# Minibinder variants against a NUDIX domain-containing protein

The target was a NUDIX domain-containing protein from Hyphomicrobiales.

Target sequence: MAGNTQTDTADKGDGDLNKEAKRGPADGPLLRPKDAATLILIDRSGSEPALLMGKRHTAHAFMPDTYVFPGGRRDRDDWRIPVSDELHPEVEDRLMRRMAKPASARARALAVAAIRETHEEVGILVAGPGPVSSHQNWNAFARQSLAPRLSPLRYIARAVTPPGRTRRFDTRFFACFRDEIGPAEAESSNELLDLRWVGLSEVPSVDMPRITQAIITELASELERDASLPFGRPVPFYQARHGRFIRELL

Starting binder, the first reference: MELIFDVTVRDEEGKVLAEREAIFPSPETDAASIKDDKGKIYNVWRVGNMLLILSDDYDFVQPQKIN

Backbone model:
């Protein structure tokens, strides 16, 4: 589950962005959430939309893991990665709303993180021709003269882990259609196992984190409204404010 | 125009924890809240043809079709 590059150590199981963080001590430090990004790959070739999910491998295996989307923390270097094309302007605009220091480069870095983590965890390249990066995390793209391709990404939701938890993430949920990124088979990694295309009708029977269930409800509603997922739709933002968990639209 | 929807809060085994009315002051509002008999607060969001019921601390999530 903890498929981000934060660590390759025993802490990988604790890095799962979608897993509900345990409550910390009541008087413990107030943690600043870490920027994170996920990518929901949608297969729309069948009778209903299906979403790519997997189970994270935990270093300790003390608790059964649940199904999650590929994703991880934004890396410091993600802002420097050259891209094949840019985010849709409506997506970029909404990423910058409620951003502490709004900048196109910060919005781009979040999308780049989603793409990097997707390849790392499920082997899929969301890529196009473009300037190659010498950064070691991008060798698979560079060997094919590819760069991350941002234009197919929709911005589905943002969720911030409530305060008082042992780890906190500020996660942006992106989505794109499988048929817009070319043919590729998902491959299990040492970080995300048991990969599965989960149909929307199967969601109630699949064990997944509570926030993941909420995000899928949002996505399913948007797909029902317009199956093409237009780029300019409002983006639900879940966070704690003044002791209450709220939802607003970006 | 006020919208009122019946909300049934269920645990994971399907046992009813609460039955309440979620009241939305106008069609443009998408948020309401309800409280169970033990005082636990649930946010109720209108999401398409669904109600999305979440506790304040992520401990509980339940989608429910609008009747």
């Amino acid at each position: 589950m903890a498929g981000n590059t934060q660590t390759d150590t025993a802490d990988k199981g604790d890095g799962d962005l979608n897993k509900e963080a345990k409550r910390g001590p009541a008087d413990g430090p107030l943690l600043r959430p870490k920027d994170a990004a996920t990518l929901i790959l949608i297969d729309r070739s069948g009778s209903e939309p299906a979403l790519l999910m997997g189970k994270r491998h935990t270093a300790h295996a003390f608790m059964p893991d649940t199904y999650v989307f590929p994703g991880g923390r934004r890396d410091r270097d993600d802002w420097r990665i050259p891209v094949s094309d840019e985010l849709h302007p409506e997506v970029e605009d909404r990423l910058m709303r409620r951003m502490a220091k709004p900048a196109s480069a910060r919005a781009r870095a979040l999308a780049v993180a989603a793409i990097r983590e997707t390849h790392e965890e499920v082997g899929i390249l969301v890529a196009g021709p473009g300037p190659v990066s010498s950064h070691q995390n991008w060798n698979a793209f560079a060997r094919q003269s590819l760069a991350p391709r941002l234009s197919p990404l929709r911005y589905i939701a943002r969720a911030v882990t409530p305060p008082g938890r042992t780890r906190r993430f500020d996660t942006r949920f992106f989505a794109c259609f499988r048929d817009e990124i070319g043919p590729a088979e998902a491959e299990s990694s040492n970080e995300l196992l048991d990969l599965r295309w989960v149909g929307l009708s199967e969601v109630p029977s699949v064990d997944m984190p509570r926030i993941t269930q909420a995000i899928i409800t949002e996505l399913a509603s948007e797909l029902e409204r317009d199956a093409s997922l237009p780029f300019g739709r409002p983006v639900p933002f879940y966070q704690a404010r003044h002791g209450r968990f709220i939802r607003e639209l970006l | 125009m006020e919208l009122i929807f019946d909300v049934t809060v269920r645990d994971e085994e399907g046992k009813v924890l609460a039955e309440r009315e979620a009241i939305f002051p106008s069609p443009e509002t998408d948020a309401a809240s309800i409280k169970d008999d033990k005082g636990k607060i649930y946010n109720v969001w209108r999401v398409g043809n669904m109600l999305l019921i979440l506790s304040d601390d992520y401990d509980f999530v339940q989608p429910q079709k609008i009747n």

All structures and binding changes here are computed predictions, not measurements.

## 1. Asp56Asn and Val61Tyr

Binder Asp56 grazed target Gly243, Arg244 and Phe245, while Val61 rested against target Arg210. The mutations were predicted to strengthen binding, and this variant became the reference.

Asn56 packed against target Phe245. Tyr61 spanned target Arg210, Gln213 and Ala214 and hydrogen-bonded to Thr217. Broader helix coverage or removing a charge beside an aromatic ring could explain the gain.

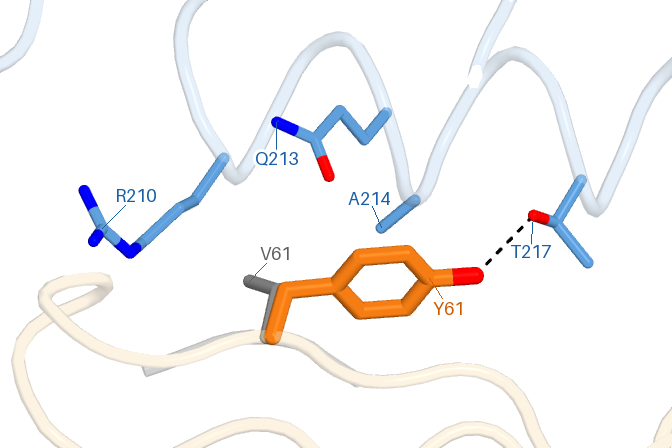
Val61Tyr (old side chain gray, new orange) beside target Arg210, Gln213, Ala214 and Thr217 (blue). Only one of the repeated predictions is pictured each time, with dashes for its possible hydrogen bonds; a bond that most other predictions lack is treated as absent in the text.

## 2. Leu52Lys and Asp57Leu

Binder Leu52 lay against target Thr217 and Glu218. Asp57 formed a salt bridge with target Arg23 and a backbone hydrogen bond to Arg165. Computed binding fell sharply.

No reliable complex emerged. Charging a packing position and removing an acid near arginines were both plausible costs.

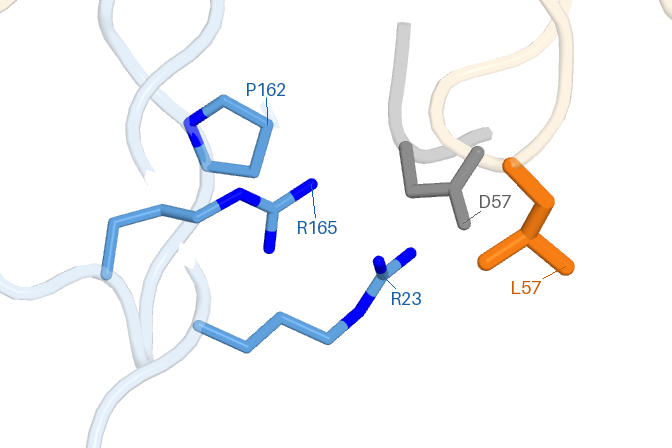
Asp57Leu overlaid on the reference pose, near target Arg23 and Arg165.

## 3. Leu52Tyr and Tyr58Leu

Binder Leu52 touched the target helix at Thr217, while Tyr58 contacted target Pro162, Ile211 and Phe245 and hydrogen-bonded to the Val160 backbone. The pair was predicted to weaken binding greatly.

The binder's placement became uncertain. Tyrosine may have been too bulky against the helix, though neither mutation was tested alone.

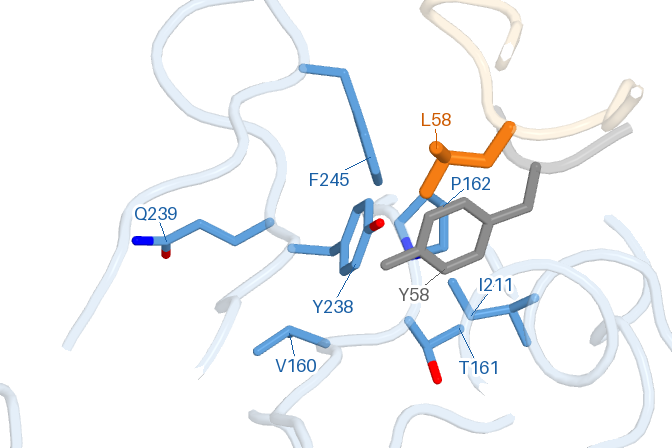
Tyr58Leu overlaid on the reference pose, near target Pro162, Ile211 and Phe245.

## 4. Tyr58Trp and Pro63Leu

Binder Tyr58 sat among target Pro162, Ile211 and Phe245, and Pro63 brushed target Thr217. Computed binding was essentially unchanged, so the reference stayed.

Trp58 lost the hydrogen bond but added packing against target Ala159 through Thr161, and Leu63 settled against target Thr217. More contact brought no evident benefit.

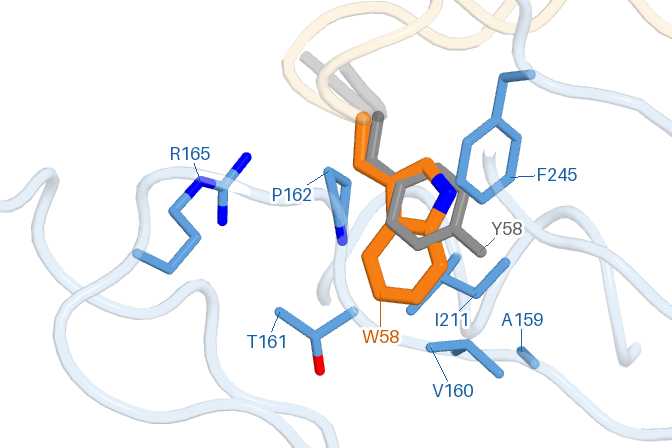
Tyr58Trp beside target Ala159 through Pro162, Ile211 and Phe245.

## 5. Asp30Glu and Asp57Glu

Binder Asp30 and Asp57 formed salt bridges with target Arg247 and Arg23, respectively. Lengthening both acids drove computed binding far down.

Both bridges disappeared, although Glu57 kept the backbone hydrogen bond to target Arg165. Since charge was conserved, the extra methylene groups probably misplaced one or both carboxylates.

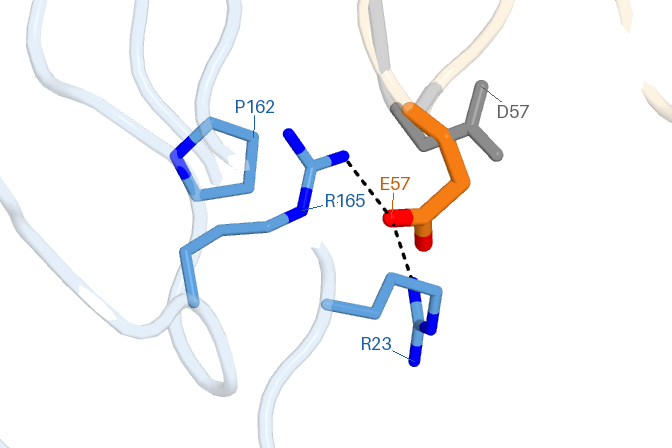
Asp57Glu near target Arg23, Pro162 and Arg165.

## 6. Tyr58Val and Asp59Ala

Binder Tyr58 leaned on target Pro162, Ile211 and Phe245, and Asp59 paired with target Arg23. Much weaker binding was predicted.

There was no dependable pose to inspect. Losing an acid beside the target's arginine-bearing loops was one possible cause.

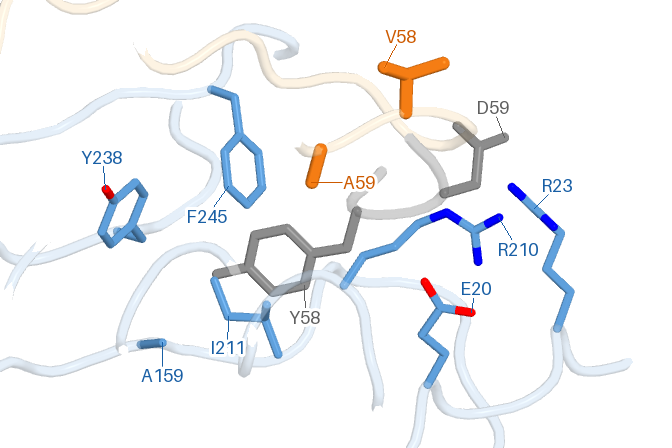
Tyr58Val and Asp59Ala overlaid on the reference pose, near target Arg23, Ile211 and Phe245.

## 7. Glu12Ile and Ser55Ala

Binder Glu12 made a salt bridge with target Arg210, while Ser55 only skimmed target Phe245. Computed binding dropped steeply.

Neither new residue held a lasting contact. Binder Asp57 also lost its bridge to target Arg23, and Asn56 its packing against target Phe245, suggesting that the disturbance spread into their loop.

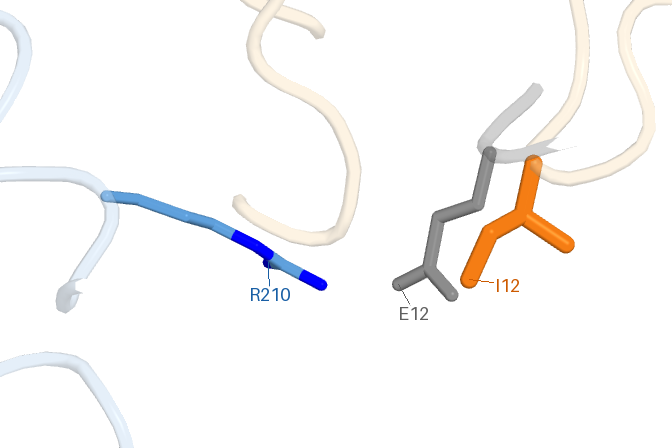
Glu12Ile near target Arg210.

## 8. Leu54Glu and Asp57Lys

Binder Leu54 packed against target Tyr238, and Asp57 engaged target Arg23 and Arg165. These mutations were predicted to weaken binding severely.

The complex could not be modelled with confidence. An acid against an aromatic surface and a lysine facing arginines were both likely mismatches.

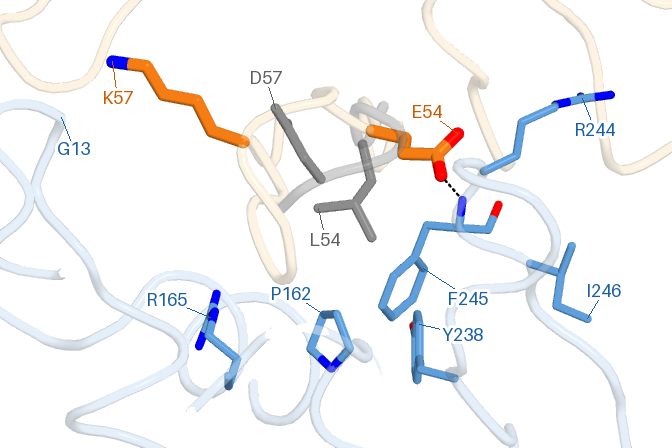
Leu54Glu and Asp57Lys with target Arg165, Tyr238 and Phe245.

## 9. Leu52Thr and Phe60Trp

Binder Leu52 covered target Thr217 and Glu218, while Phe60 lightly touched target Arg210. Computed binding went down by a wide margin.

Thr52 hardly reached target Thr217, and Trp60 gained no packing. The shorter, more polar threonine probably covered the helix poorly, though the tryptophan may have contributed.

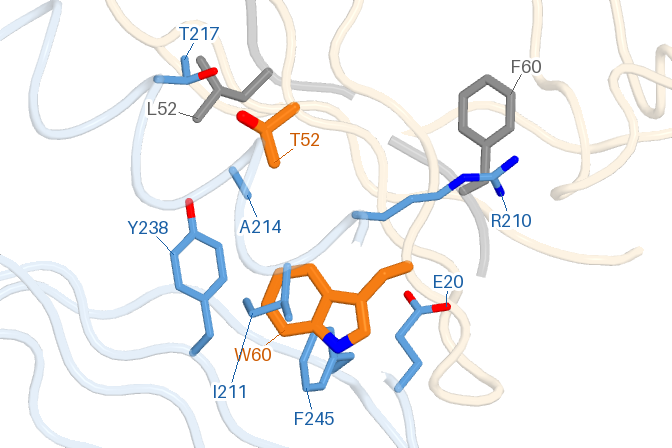
Leu52Thr and Phe60Trp near target Arg210, Ala214 and Thr217.

## 10. Trp45Phe and Met50Ile

On neighboring binder strands, Trp45 contacted target Tyr238, Ile246 and Arg247, and Met50 contacted target Thr217. Computed binding went up, and both mutations joined the reference.

Phe45 packed against target Tyr238, Phe245 and Arg247, while Ile50 only grazed target Thr217. Binder Leu52 and Leu54 both gained contact with target Ala214, so the more compact side chains may have let the sheet seat closer.

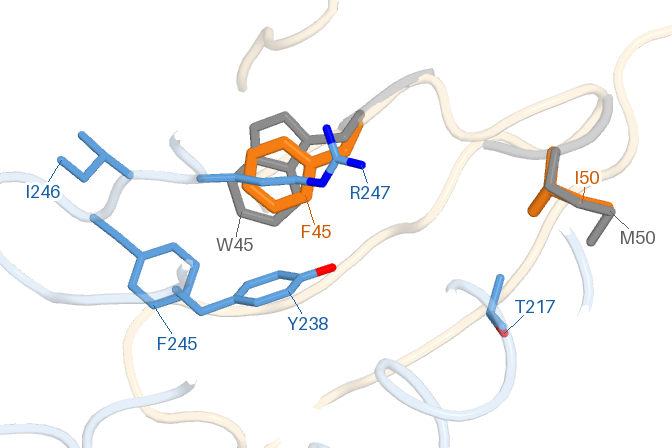
Trp45Phe and Met50Ile beside target Thr217, Tyr238, Phe245 and Arg247.

## 11. Asn49Lys and Tyr58Gly

Binder Asn49 scarcely reached target Glu224, whereas Tyr58 nestled among target Val160, Pro162, Ile211 and Phe245. Predicted binding stayed about level, and the reference was retained.

The binder shifted, with Lys49 forming a salt bridge to target Glu224 and Gly58 making little contact. Binder Glu12 lost its bridge to target Arg210. New contacts, including binder Val47 against target Thr217, may have offset the losses.

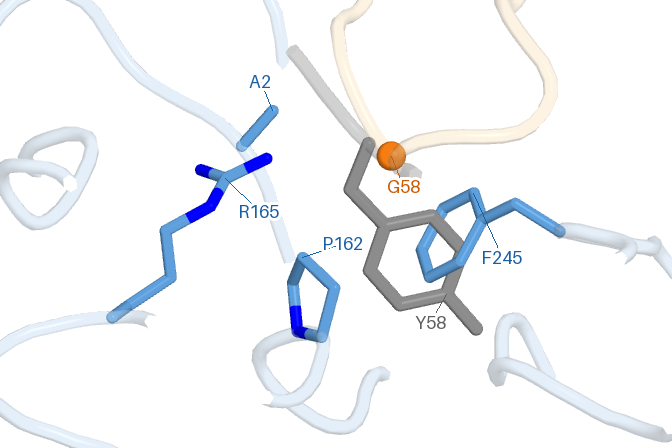
Tyr58Gly near target Pro162, Arg165 and Phe245, with the old binder overlaid on the new pose.

## 12. Ser55Tyr and Phe60Gln

Binder Ser55 had no persistent target contact, and Phe60 merely brushed target Arg210. The variant was predicted to bind far more weakly.

No trustworthy pose resulted, and the sparse original contacts did not explain the loss.

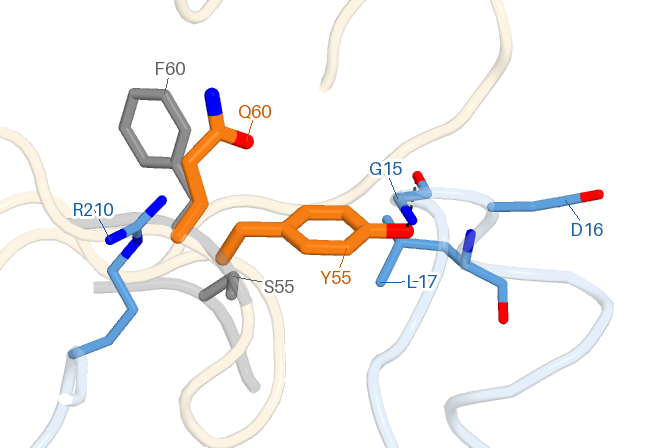
Ser55Tyr and Phe60Gln with target Gly15, Asp16, Leu17 and Arg210.

## 13. Glu12Leu and Tyr58Trp

Binder Glu12 paired with target Arg210, and Tyr58 hydrogen-bonded to the target's Val160 backbone. Computed binding fell a long way.

Leu12 only skimmed target Gln213, while Trp58 packed broadly, as in variant 4. Because tryptophan was tolerated there, the lost salt bridge was the likelier cause.

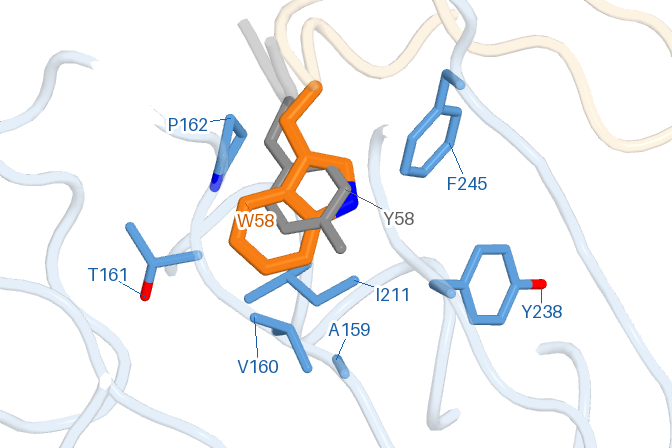
Tyr58Trp among target Val160, Pro162, Ile211 and Phe245.

## 14. Phe45Trp and Tyr58Leu

Binder Phe45 lay on target Tyr238, Phe245 and Arg247, and Tyr58 on target Val160, Pro162, Ile211 and Phe245. Little change in binding was predicted, and neither mutation was kept.

In a shifted pose, Trp45 added target Ile246, while Leu58 retained only target Pro162 and Phe245. This tolerance of leucine hinted that Leu52Tyr had been the main problem in variant 3.

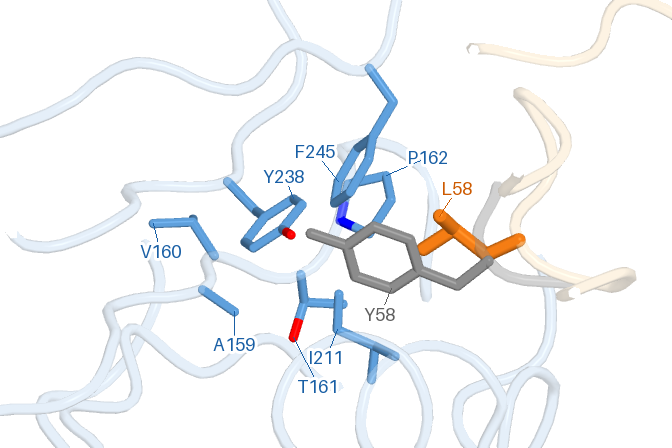
Tyr58Leu near target Val160, Pro162, Ile211 and Phe245.

## 15. Leu54Phe and Tyr61Leu

Binder Leu54 touched target Ala214, Tyr238 and Phe245, while Tyr61 lay along the target helix, hydrogen-bonded to Thr217. The pair was predicted to weaken binding markedly.

The binder moved. Phe54 kept both aromatic partners but lost target Ala214, and Leu61 only grazed target Arg210. Reduced helix coverage, through either mutation, was a likely reason.

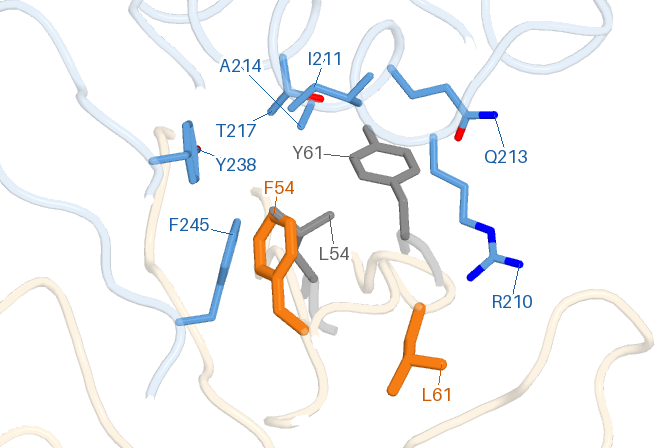
Leu54Phe and Tyr61Leu beside target Arg210, Ala214, Tyr238 and Phe245.

## 16. Leu54Ile and Tyr58Gly

Binder Leu54 and Tyr58 shared target Phe245, with the leucine also reaching target Tyr238 and the tyrosine target Ile211. Computed binding rose, making this the new reference.

The pose shifted, leaving Ile54 against target Phe245 and Gly58 with little contact. Binder Phe60 now packed against target Ile211, Ala214 and Tyr238, and Asp59 bridged target Arg23 and Arg165. Glycine's flexibility may have allowed this rearrangement, but it brought no net gain in variant 11, so the accompanying mutation apparently mattered.

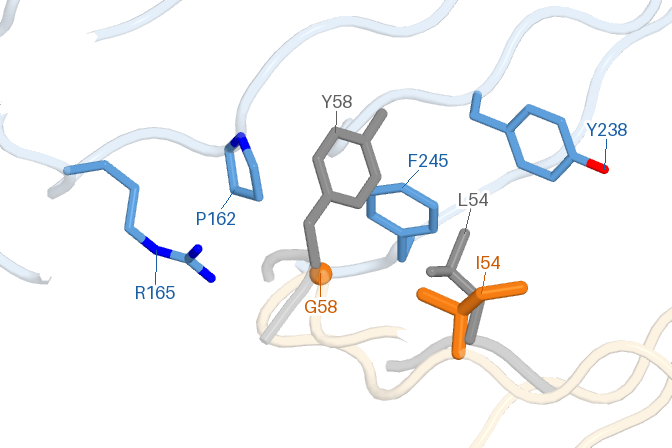
Leu54Ile and Tyr58Gly near target Pro162, Tyr238 and Phe245, with the old binder overlaid on the new pose.

## 17. Asp57Tyr and Asp59Trp

Binder Asp57 made a backbone hydrogen bond to target Arg165, and Asp59 paired with target Arg23 and Arg165. A large loss of binding was predicted.

Tyr57 packed against target Glu20, Pro162, Ala240 and Gly243, while Trp59 made little contact. The pose changed, and binder Phe60 lost much of its packing. The new rings apparently could not replace the polar interactions.

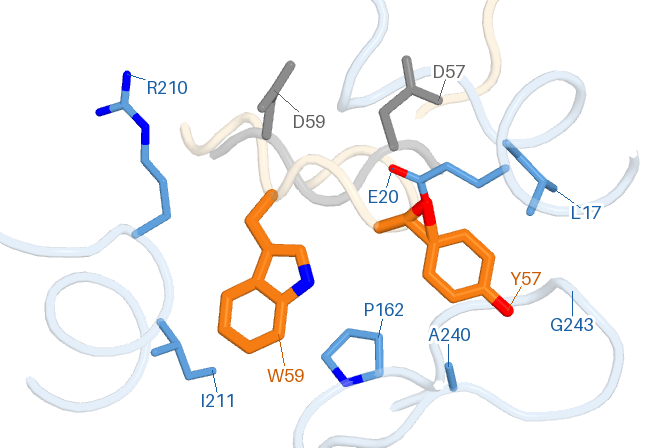
Asp57Tyr and Asp59Trp near target Glu20, Pro162 and Arg210, with the old binder overlaid on the new pose.

## 18. Asp30Glu and Asp59Leu

Binder Asp30 formed a salt bridge with target Arg247, as Asp59 did with target Arg23 and Arg165. Computed binding went down sharply.

The binding geometry was uncertain. Leucine could not form salt bridges, and Glu30 may have missed its partner, as in variant 5.

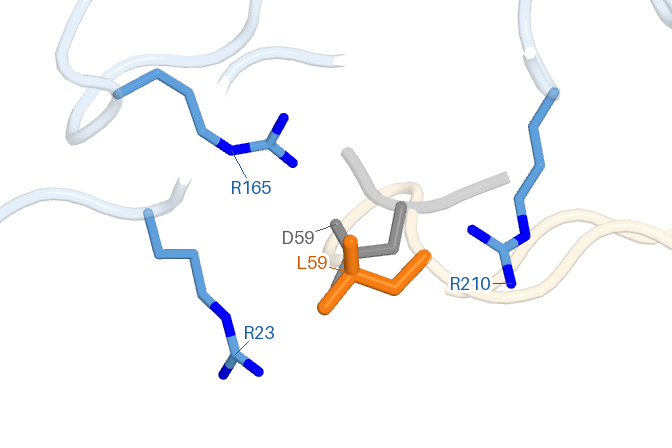
Asp59Leu with target Arg23, Arg165 and Arg210.

## What the target wants from a binder

Variant 16 was best overall, with far stronger predicted binding than the start. It carried Trp45Phe, Met50Ile, Leu54Ile, Asp56Asn, Tyr58Gly and Val61Tyr.

Final sequence: MELIFDVTVRDEEGKVLAEREAIFPSPETDAASIKDDKGKIYNVFRVGNILLIISNDGDFYQPQKIN

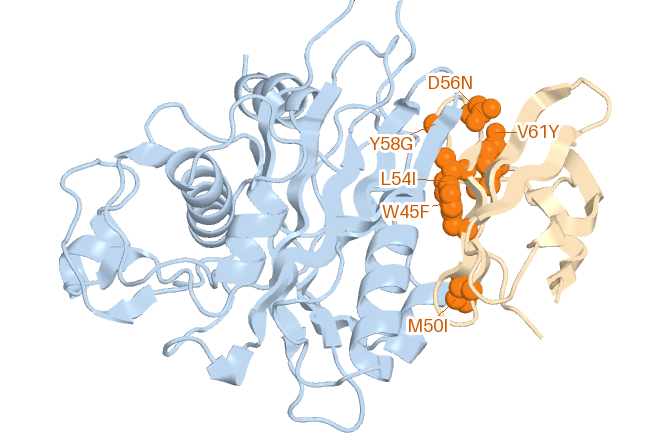
The final complex, with the target pale blue, the binder pale orange and mutated side chains as orange spheres.

The predictions favored a hydrophobic sheet face of moderate bulk. Binder Val47, Ile50 and Leu52 covered the target helix around Thr217, while Phe45 and Ile54 met the target strand from Phe245 to Arg247. The amide-bearing binder residues Asn43 and Asn56 hydrogen-bonded to that strand's backbone.

Around this core, they favored short acids facing arginines: binder Asp30 for target Arg247, and Asp57 and Asp59 for the target's Arg23 and Arg165 region. Binder position 58 needed no ring. With Gly58 and Ile54, the aromatic Phe60 lay between the target's helix and strands, while binder Glu12 and Tyr61, prominent earlier, were no longer main contacts.

Although paired mutations left individual blame uncertain, the predictions argued against charged residues at binder positions 52 and 54, polar or bulky replacements for Leu52, and lengthening or removing those aspartates.